# Side-chain swaps in a nanobody against a NUDIX hydrolase

The target is a NUDIX hydrolase from Comamonadaceae, possibly a single domain of it.

Target sequence: MEPQQEAPDEEPEPIEEYVPGTANGRNYMTRLCHFPDGPWYIDVIHIESLPPLHDSDRTWLTRAEAVQAADKLVADLAH

Starting nanobody, numbered sequentially: QVQLVESGGGLVQAGGSLRLSCAASGSLFSNNIMGWYRQAPGKQRELVAAIWNFDSTVYGDFVKGRFTISRGNAKNTVYLQMNSLSVEDTAVYYCAAYLLIGPGRPRTYWGQGTQVTVSS

In silico complex, binder last:
Amino acid sequence: MEPQQEAPDEEPEPIEEYVPGTANGRNYMTRLCHFPDGPWYIDVIHIESLPPLHDSDRTWLTRAEAVQAADKLVADLAH
Amino acid sequence: QVQLVESGGGLVQAGGSLRLSCAASGSLFSNNIMGWYRQAPGKQRELVAAIWNFDSTVYGDFVKGRFTISRGNAKNTVYLQMNSLSVEDTAVYYCAAYLLIGPGRPRTYWGQGTQVTVSS
Repeated sequence: MEPQQEAPDEEPEPIEEYVPGTANGRNYMTRLCHFPDGPWYIDVIHIESLPPLHDSDRTWLTRAEAVQAADKLVADLAH
Repeated sequence: QVQLVESGGGLVQAGGSLRLSCAASGSLFSNNIMGWYRQAPGKQRELVAAIWNFDSTVYGDFVKGRFTISRGNAKNTVYLQMNSLSVEDTAVYYCAAYLLIGPGRPRTYWGQGTQVTVSS
């Protein structure tokens, strides 16, 4: 009887997704991250003609909430 | 279904240039966003550049003016002109297209990737 090989333990890693958007006349590309069962967070927002925004301190329960938060962050930027 | 085919990758010396091309085949709606991403071994995939309709663009922070994304006449093709390459630019480069119109969640289509290797 051959010994059964144990599969190696899998460490959870965040899943990334790039989400494009436009707010207040600015095009942007958000790097969203989430754990498979866990919260969503914004890693970085790349914004046309501006420095990127980082907001890794906040999390959301859903993708839609995180997308809306990114949109609001860009929309609230001055000029 | 949309299929994206990248080309133009290869080996280049540091300080050199490459031009990547990506052609979409299949049904692609007229108001789409296309972009370039890259991934080096052991690193996260990162934005290089994206282009909207009417040629508005967004670049990753590391680009620092060295790369330029542009769109072809038929808007189903994008190019990435890469200048002043360094070894840190070595990665697989992927083309992406974003379908934002239609019912349901927006969809992203990915190409197979093209290897760019910069030697010192």

Every structure and binding effect described here is a computer prediction, not a measurement.

## Thr57→Gln + Val58→Gly

What happens when two neighbours in the nanobody's CDR2 loop change together? The predicted effect is strongly negative relative to the template, the best design so far. Val58 rests against the target's His46 and Glu48, while Thr57 only grazes Glu48. The mutant cannot be placed reliably, perhaps because glycine has no side chain to supply that packing.

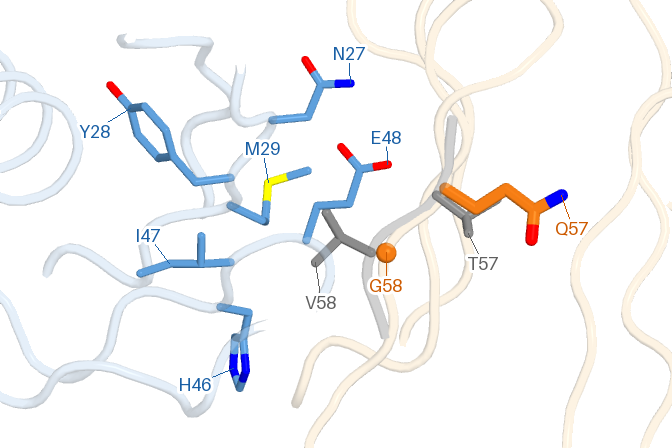
Thr57→Gln + Val58→Gly on the template's pose near target His46 and Glu48, with old side chains gray, new ones orange and target residues blue. Throughout, dashed lines are the polar contacts of just the one model drawn; the text counts only contacts that most of the models share.

## Tyr98→Pro + Arg105→Lys

How do proline and lysine fare in CDR3? Their predicted effect is very negative. Tyr98 lies against target Pro20 and Met29, and Arg105 sits beside the like-charged target Arg63. Lysine keeps that charge, while proline removes an aromatic ring and constrains the backbone, which may be why no dependable complex emerges.

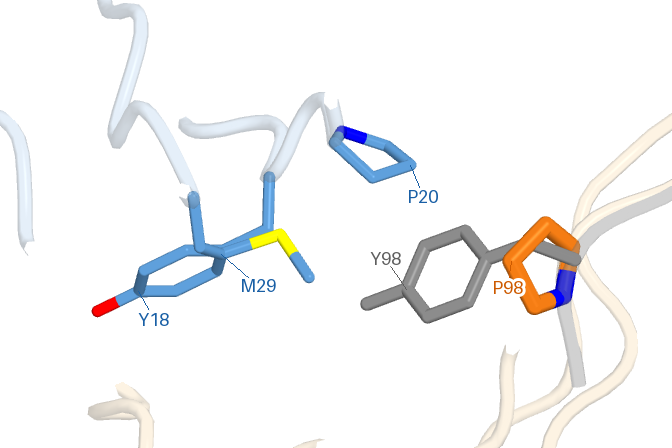
Tyr98→Pro overlaid on the template's pose, beside target Tyr18, Pro20 and Met29.

## Trp52→Gln + Arg105→Asp

What about glutamine in CDR2 with a charge reversal in CDR3? The prediction is strongly negative, with no trustworthy placement. Trp52 hydrogen-bonds to target Asn27 and covers the strand from there to Met29. Aspartate could in principle attract target Arg63, but losing the broad indole ring plausibly outweighs any benefit.

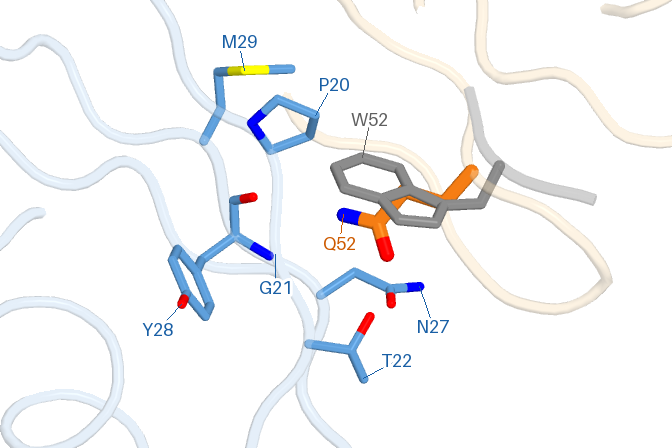
Trp52→Gln on the template's pose, by target Asn27, Tyr28 and Met29.

## Ile33→Phe + Arg105→Gln

What comes of a ring in CDR1 and a neutral residue at 105? A large negative effect is predicted. Ile33 meets target Pro20, where phenylalanine may be too bulky. Although glutamine removes the charge facing target Arg63, the mutant's position is uncertain.

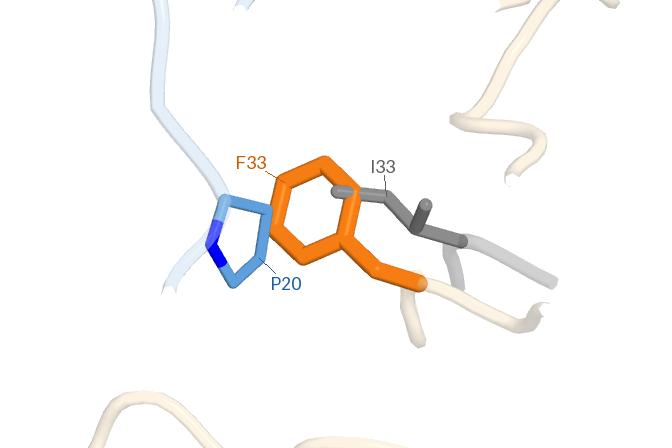
Ile33→Phe next to target Pro20.

## Ala50→Thr + Ser56→Lys

How does CDR2 respond to larger side chains? The computed effect is sharply negative. Ala50 just brushes target Met29, and Ser56 hydrogen-bonds to target Asn27 and Glu48. Lysine might seem a natural partner for that glutamate, yet no reliable arrangement appears, and either swap could crowd the site.

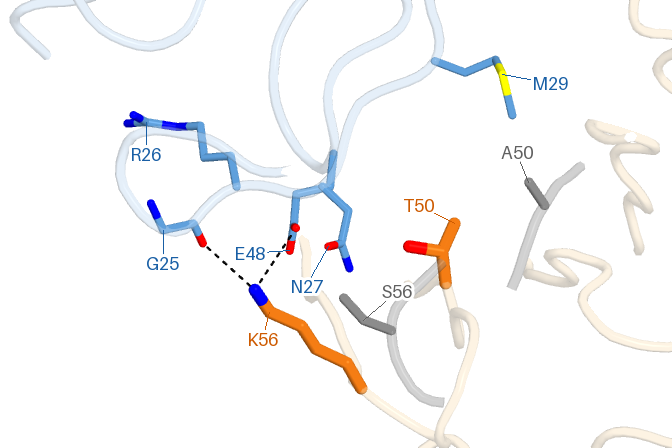
Ala50→Thr + Ser56→Lys near target Asn27, Met29 and Glu48.

## Ala50→Thr + Tyr98→Phe

And if that threonine comes with phenylalanine at 98? Again the predicted effect is strongly negative, leaving the complex unresolved. Phenylalanine keeps the ring that meets target Pro20 and Met29 and drops only a hydroxyl. Lost polarity there or added bulk at 50 could be responsible.

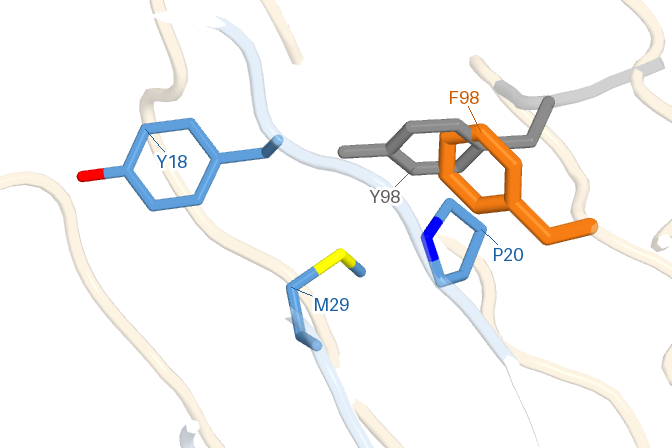
Tyr98→Phe with target Tyr18, Pro20 and Met29.

## Trp52→Tyr + Ser56→Thr

What do two conservative CDR2 swaps do? They have a large negative predicted effect. Both original residues hydrogen-bond to target Asn27. Tyrosine relocates the polar group and threonine adds a methyl branch, so altered shape may explain why the mutant finds no convincing fit.

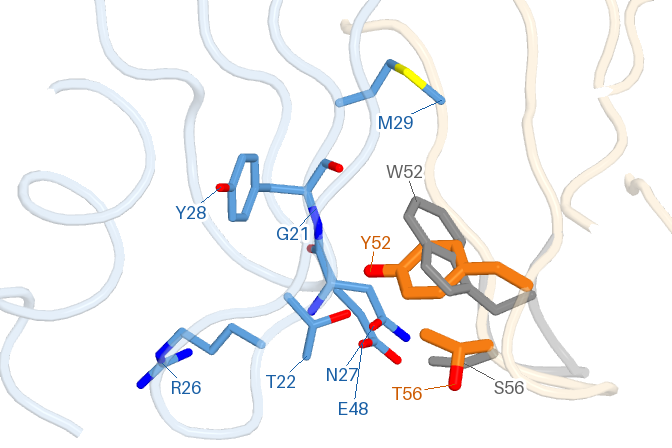
Trp52→Tyr + Ser56→Thr on the template's pose, around target Asn27, Tyr28 and Glu48.

## Trp52→Gln + Ser56→Ile

How do glutamine and isoleucine compare at the same positions? This prediction is also very negative, with no clear docking. Glutamine gives up the ring lying along target Asn27 to Met29, while isoleucine would push a branched hydrocarbon toward the target's polar Asn27 and Glu48.

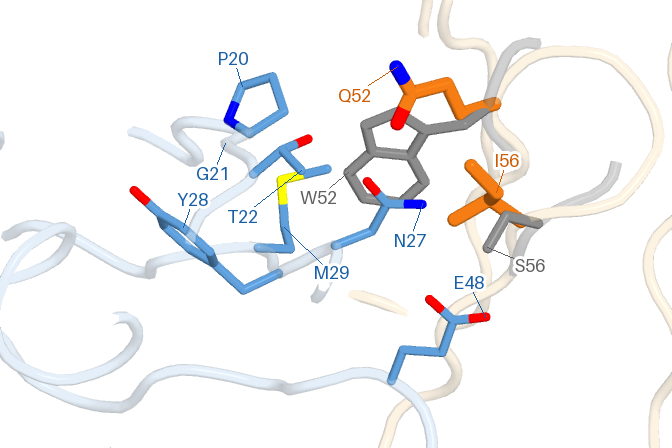
Trp52→Gln + Ser56→Ile superimposed on the template's pose, near target Asn27, Met29 and Glu48.

## Ile33→Val + Tyr98→Gly

What follows from trimming side chains in CDR1 and CDR3? The predicted effect is negative. Val33 still reaches target Pro20, but Gly98 makes no lasting contact with the target. Losing tyrosine's packing against Pro20 and Met29 is the likely cost.

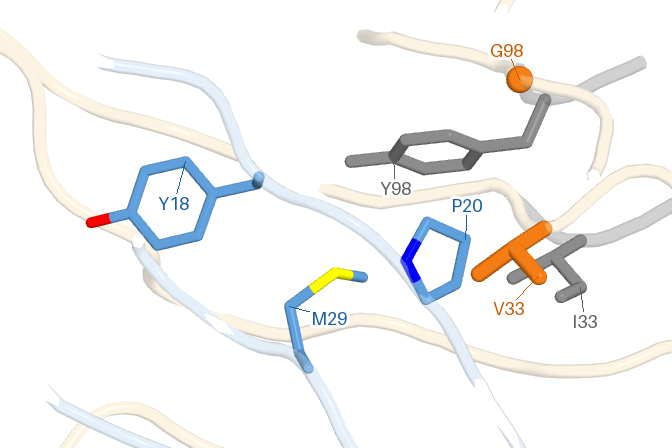
Ile33→Val + Tyr98→Gly beside target Tyr18, Pro20 and Met29.

## Ile33→Val + Tyr98→His

What if the valine is paired with histidine? The predicted effect is strongly positive, and this mutant becomes the template. Val33 stays against target Pro20, while His98 keeps tyrosine's partners and adds target Tyr18. Elsewhere, binder Val58 meets target Ile47, binder Leu100 meets Pro20, and binder Arg105 stops pressing against target Arg63.

Only position 98 differs from the previous mutant, so histidine clearly beats glycine in the prediction. Its compact polar ring may also fit better than tyrosine's, though valine's share of the gain is unknown.

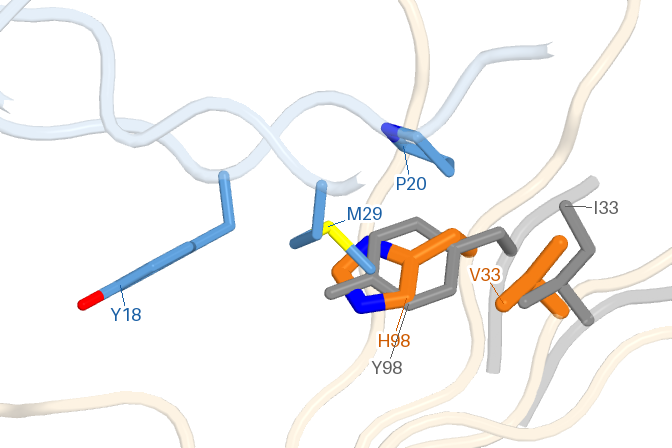
Ile33→Val + Tyr98→His beside target Tyr18, Pro20 and Met29.

## Trp52→Phe + Ser56→Gly

How does this template take smaller CDR2 residues? The computed effect is positive, and both swaps are carried forward. In the template, Trp52 and Ser56 already lack their earlier hydrogen bonds. Phe52 preserves tryptophan's packing against target Pro20, Asn27 and Tyr28, and Gly56, like serine, only skims target Asn27 and Glu48.

The loop may simply settle better: Thr57 gains a backbone hydrogen bond to target Glu48, and Val58 trades target Ile47 for Tyr28. In the framework, Gln44 gains a hydrogen bond to target Glu13 but loses packing against target Arg31.

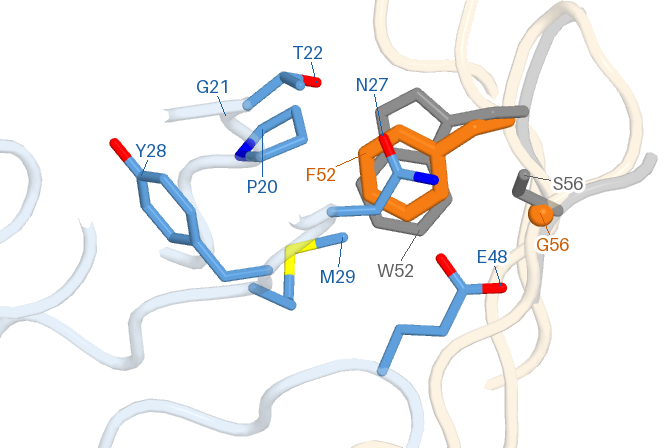
Trp52→Phe + Ser56→Gly near target Pro20, Asn27, Tyr28 and Glu48.

## Phe52→Asn + Thr57→Asn

What do two asparagines bring to CDR2? The modelled effect is strongly negative, and the binding geometry is unclear. Small, polar asparagine probably cannot replace Phe52's flat face against target Pro20 and Tyr28. Thr57's bond to target Glu48 involves backbone, so any harm there may be indirect.

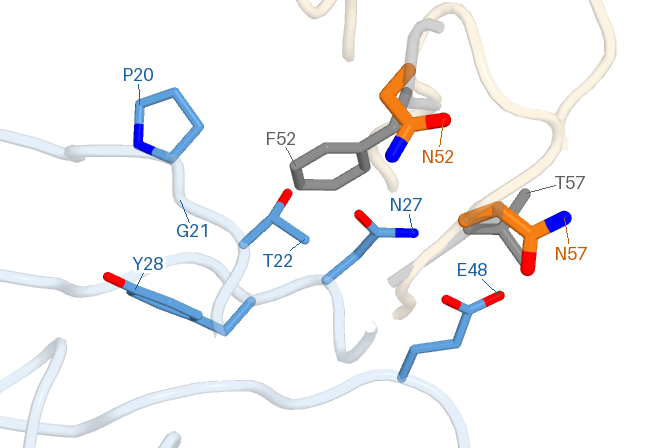
Phe52→Asn + Thr57→Asn on the template's pose, with target Pro20, Tyr28 and Glu48.

## Phe52→Tyr + Pro106→Gln

What about an added hydroxyl in CDR2 and glutamine in CDR3? Together they have a very negative predicted effect, with no credible placement. The hydroxyl may lack room where Phe52 meets target Pro20 and Tyr28. Pro106 hardly reaches target Arg63, but it could be holding CDR3 in shape.

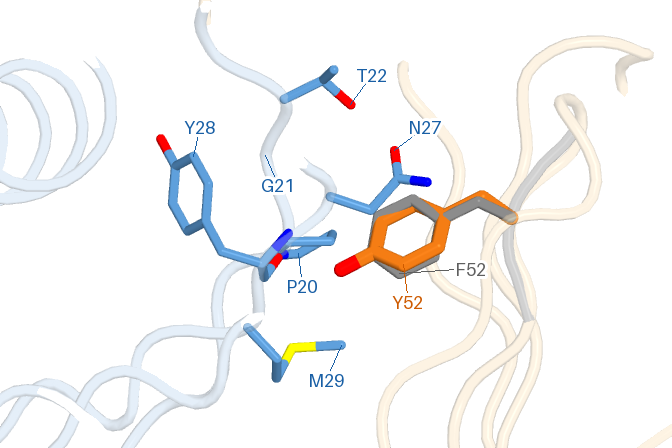
Phe52→Tyr overlaid on the template's pose, by target Pro20, Asn27 and Tyr28.

## Val58→Lys + His98→Met

How do long, flexible side chains fare? The prediction is sharply negative. Val58 now nestles among target Asn27, Tyr28, His46 and Glu48, and His98 lies against target Tyr18 and Pro20. The mutant has no well-defined position, suggesting that at least one site needs its compact shape.

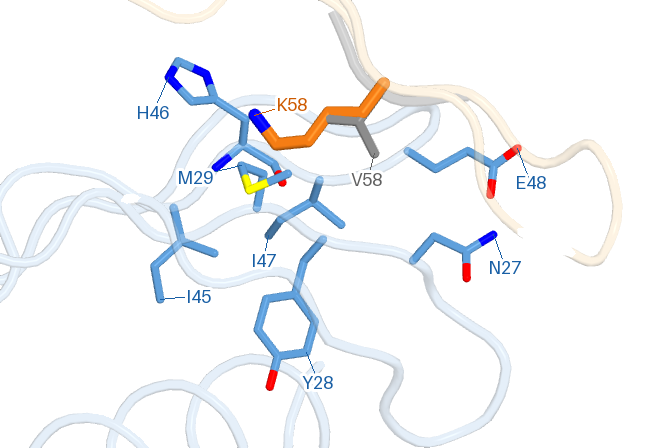
Val58→Lys on the template's pose, among target Asn27, Tyr28, His46 and Glu48.

## Val58→Glu + Pro106→Ser

What does an acid at 58 do alongside serine at 106? A large negative effect is computed, without a reliable complex. Glutamate would replace valine's packing with a like charge beside target Glu48. Serine may also loosen CDR3 where proline grazes target Arg63.

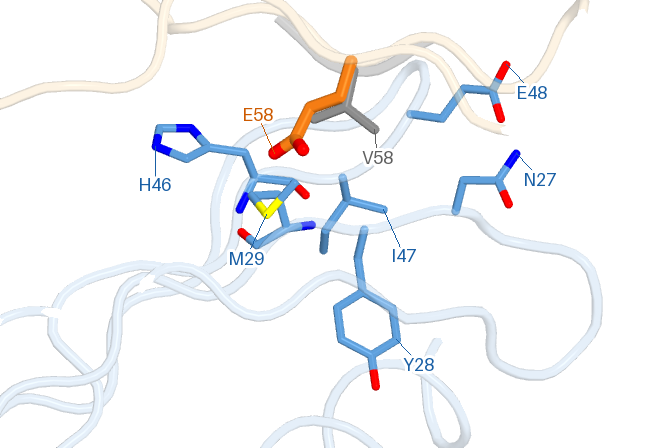
Val58→Glu laid onto the template's pose, near target His46 and Glu48.

## Val33→Glu + Phe52→Ile

How does an acid in CDR1 combine with isoleucine in CDR2? The predicted effect is strongly negative. Glu33 still meets target Pro20, and Ile52 keeps phenylalanine's partners while adding target Met29, so local contacts do not explain it. Farther away, binder Gln44 loses its hydrogen bond to target Glu13 and binder Arg45 its salt bridge to target Glu16, perhaps because the nanobody shifts.

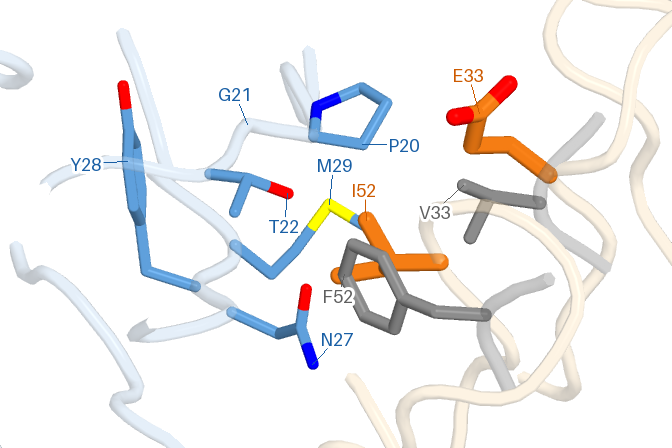
Val33→Glu + Phe52→Ile with target Pro20, Asn27, Tyr28 and Met29.

## Ile33→Val + Trp52→Phe + Ser56→Gly + Tyr98→His

The best design carries these four swaps, whose combined predicted effect is strongly positive relative to the start.

Final sequence: QVQLVESGGGLVQAGGSLRLSCAASGSLFSNNVMGWYRQAPGKQRELVAAIFNFDGTVYGDFVKGRFTISRGNAKNTVYLQMNSLSVEDTAVYYCAAHLLIGPGRPRTYWGQGTQVTVSS

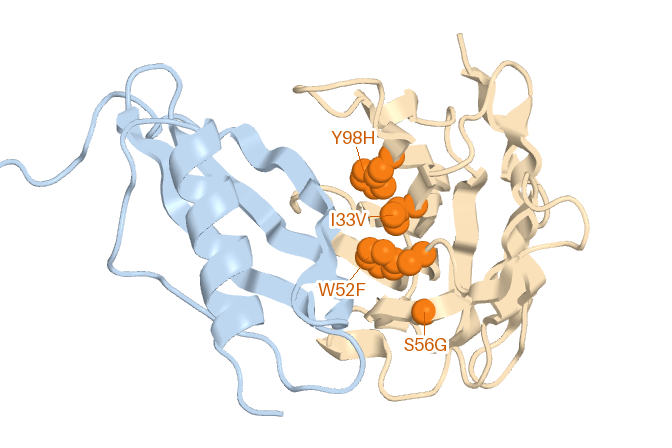
The final complex, with the target pale blue, the binder pale orange and the changed side chains as orange spheres.

## What this target wants from a binder

The predictions favor compact side chains lying against the target's strands. Around target Pro20, that means a small hydrophobic residue at binder position 33, phenylalanine at 52 and histidine at 98, which also reaches target Tyr18. Near target Asn27 and Glu48, they favor a tiny residue at 56, a backbone hydrogen bond from Thr57 and valine at 58.

The nanobody's framework, never varied here, carries the rest of the modelled interface. Tyr37 and Leu47 lie against target Tyr18, Gln44 hydrogen-bonds to target Glu13 and Arg31, Arg45 pairs with target Glu16, and Asp61 meets target Pro52.

The predictions disfavor mutants with glycine or a charge at 58, larger residues at 50 or 56, phenylalanine or glutamate at 33, or no aromatic ring at 52 or 98. Even tyrosine at 52 and phenylalanine at 98 appear only in poorly faring mutants. All swaps come in pairs, so these warnings apply most firmly to the combinations tried.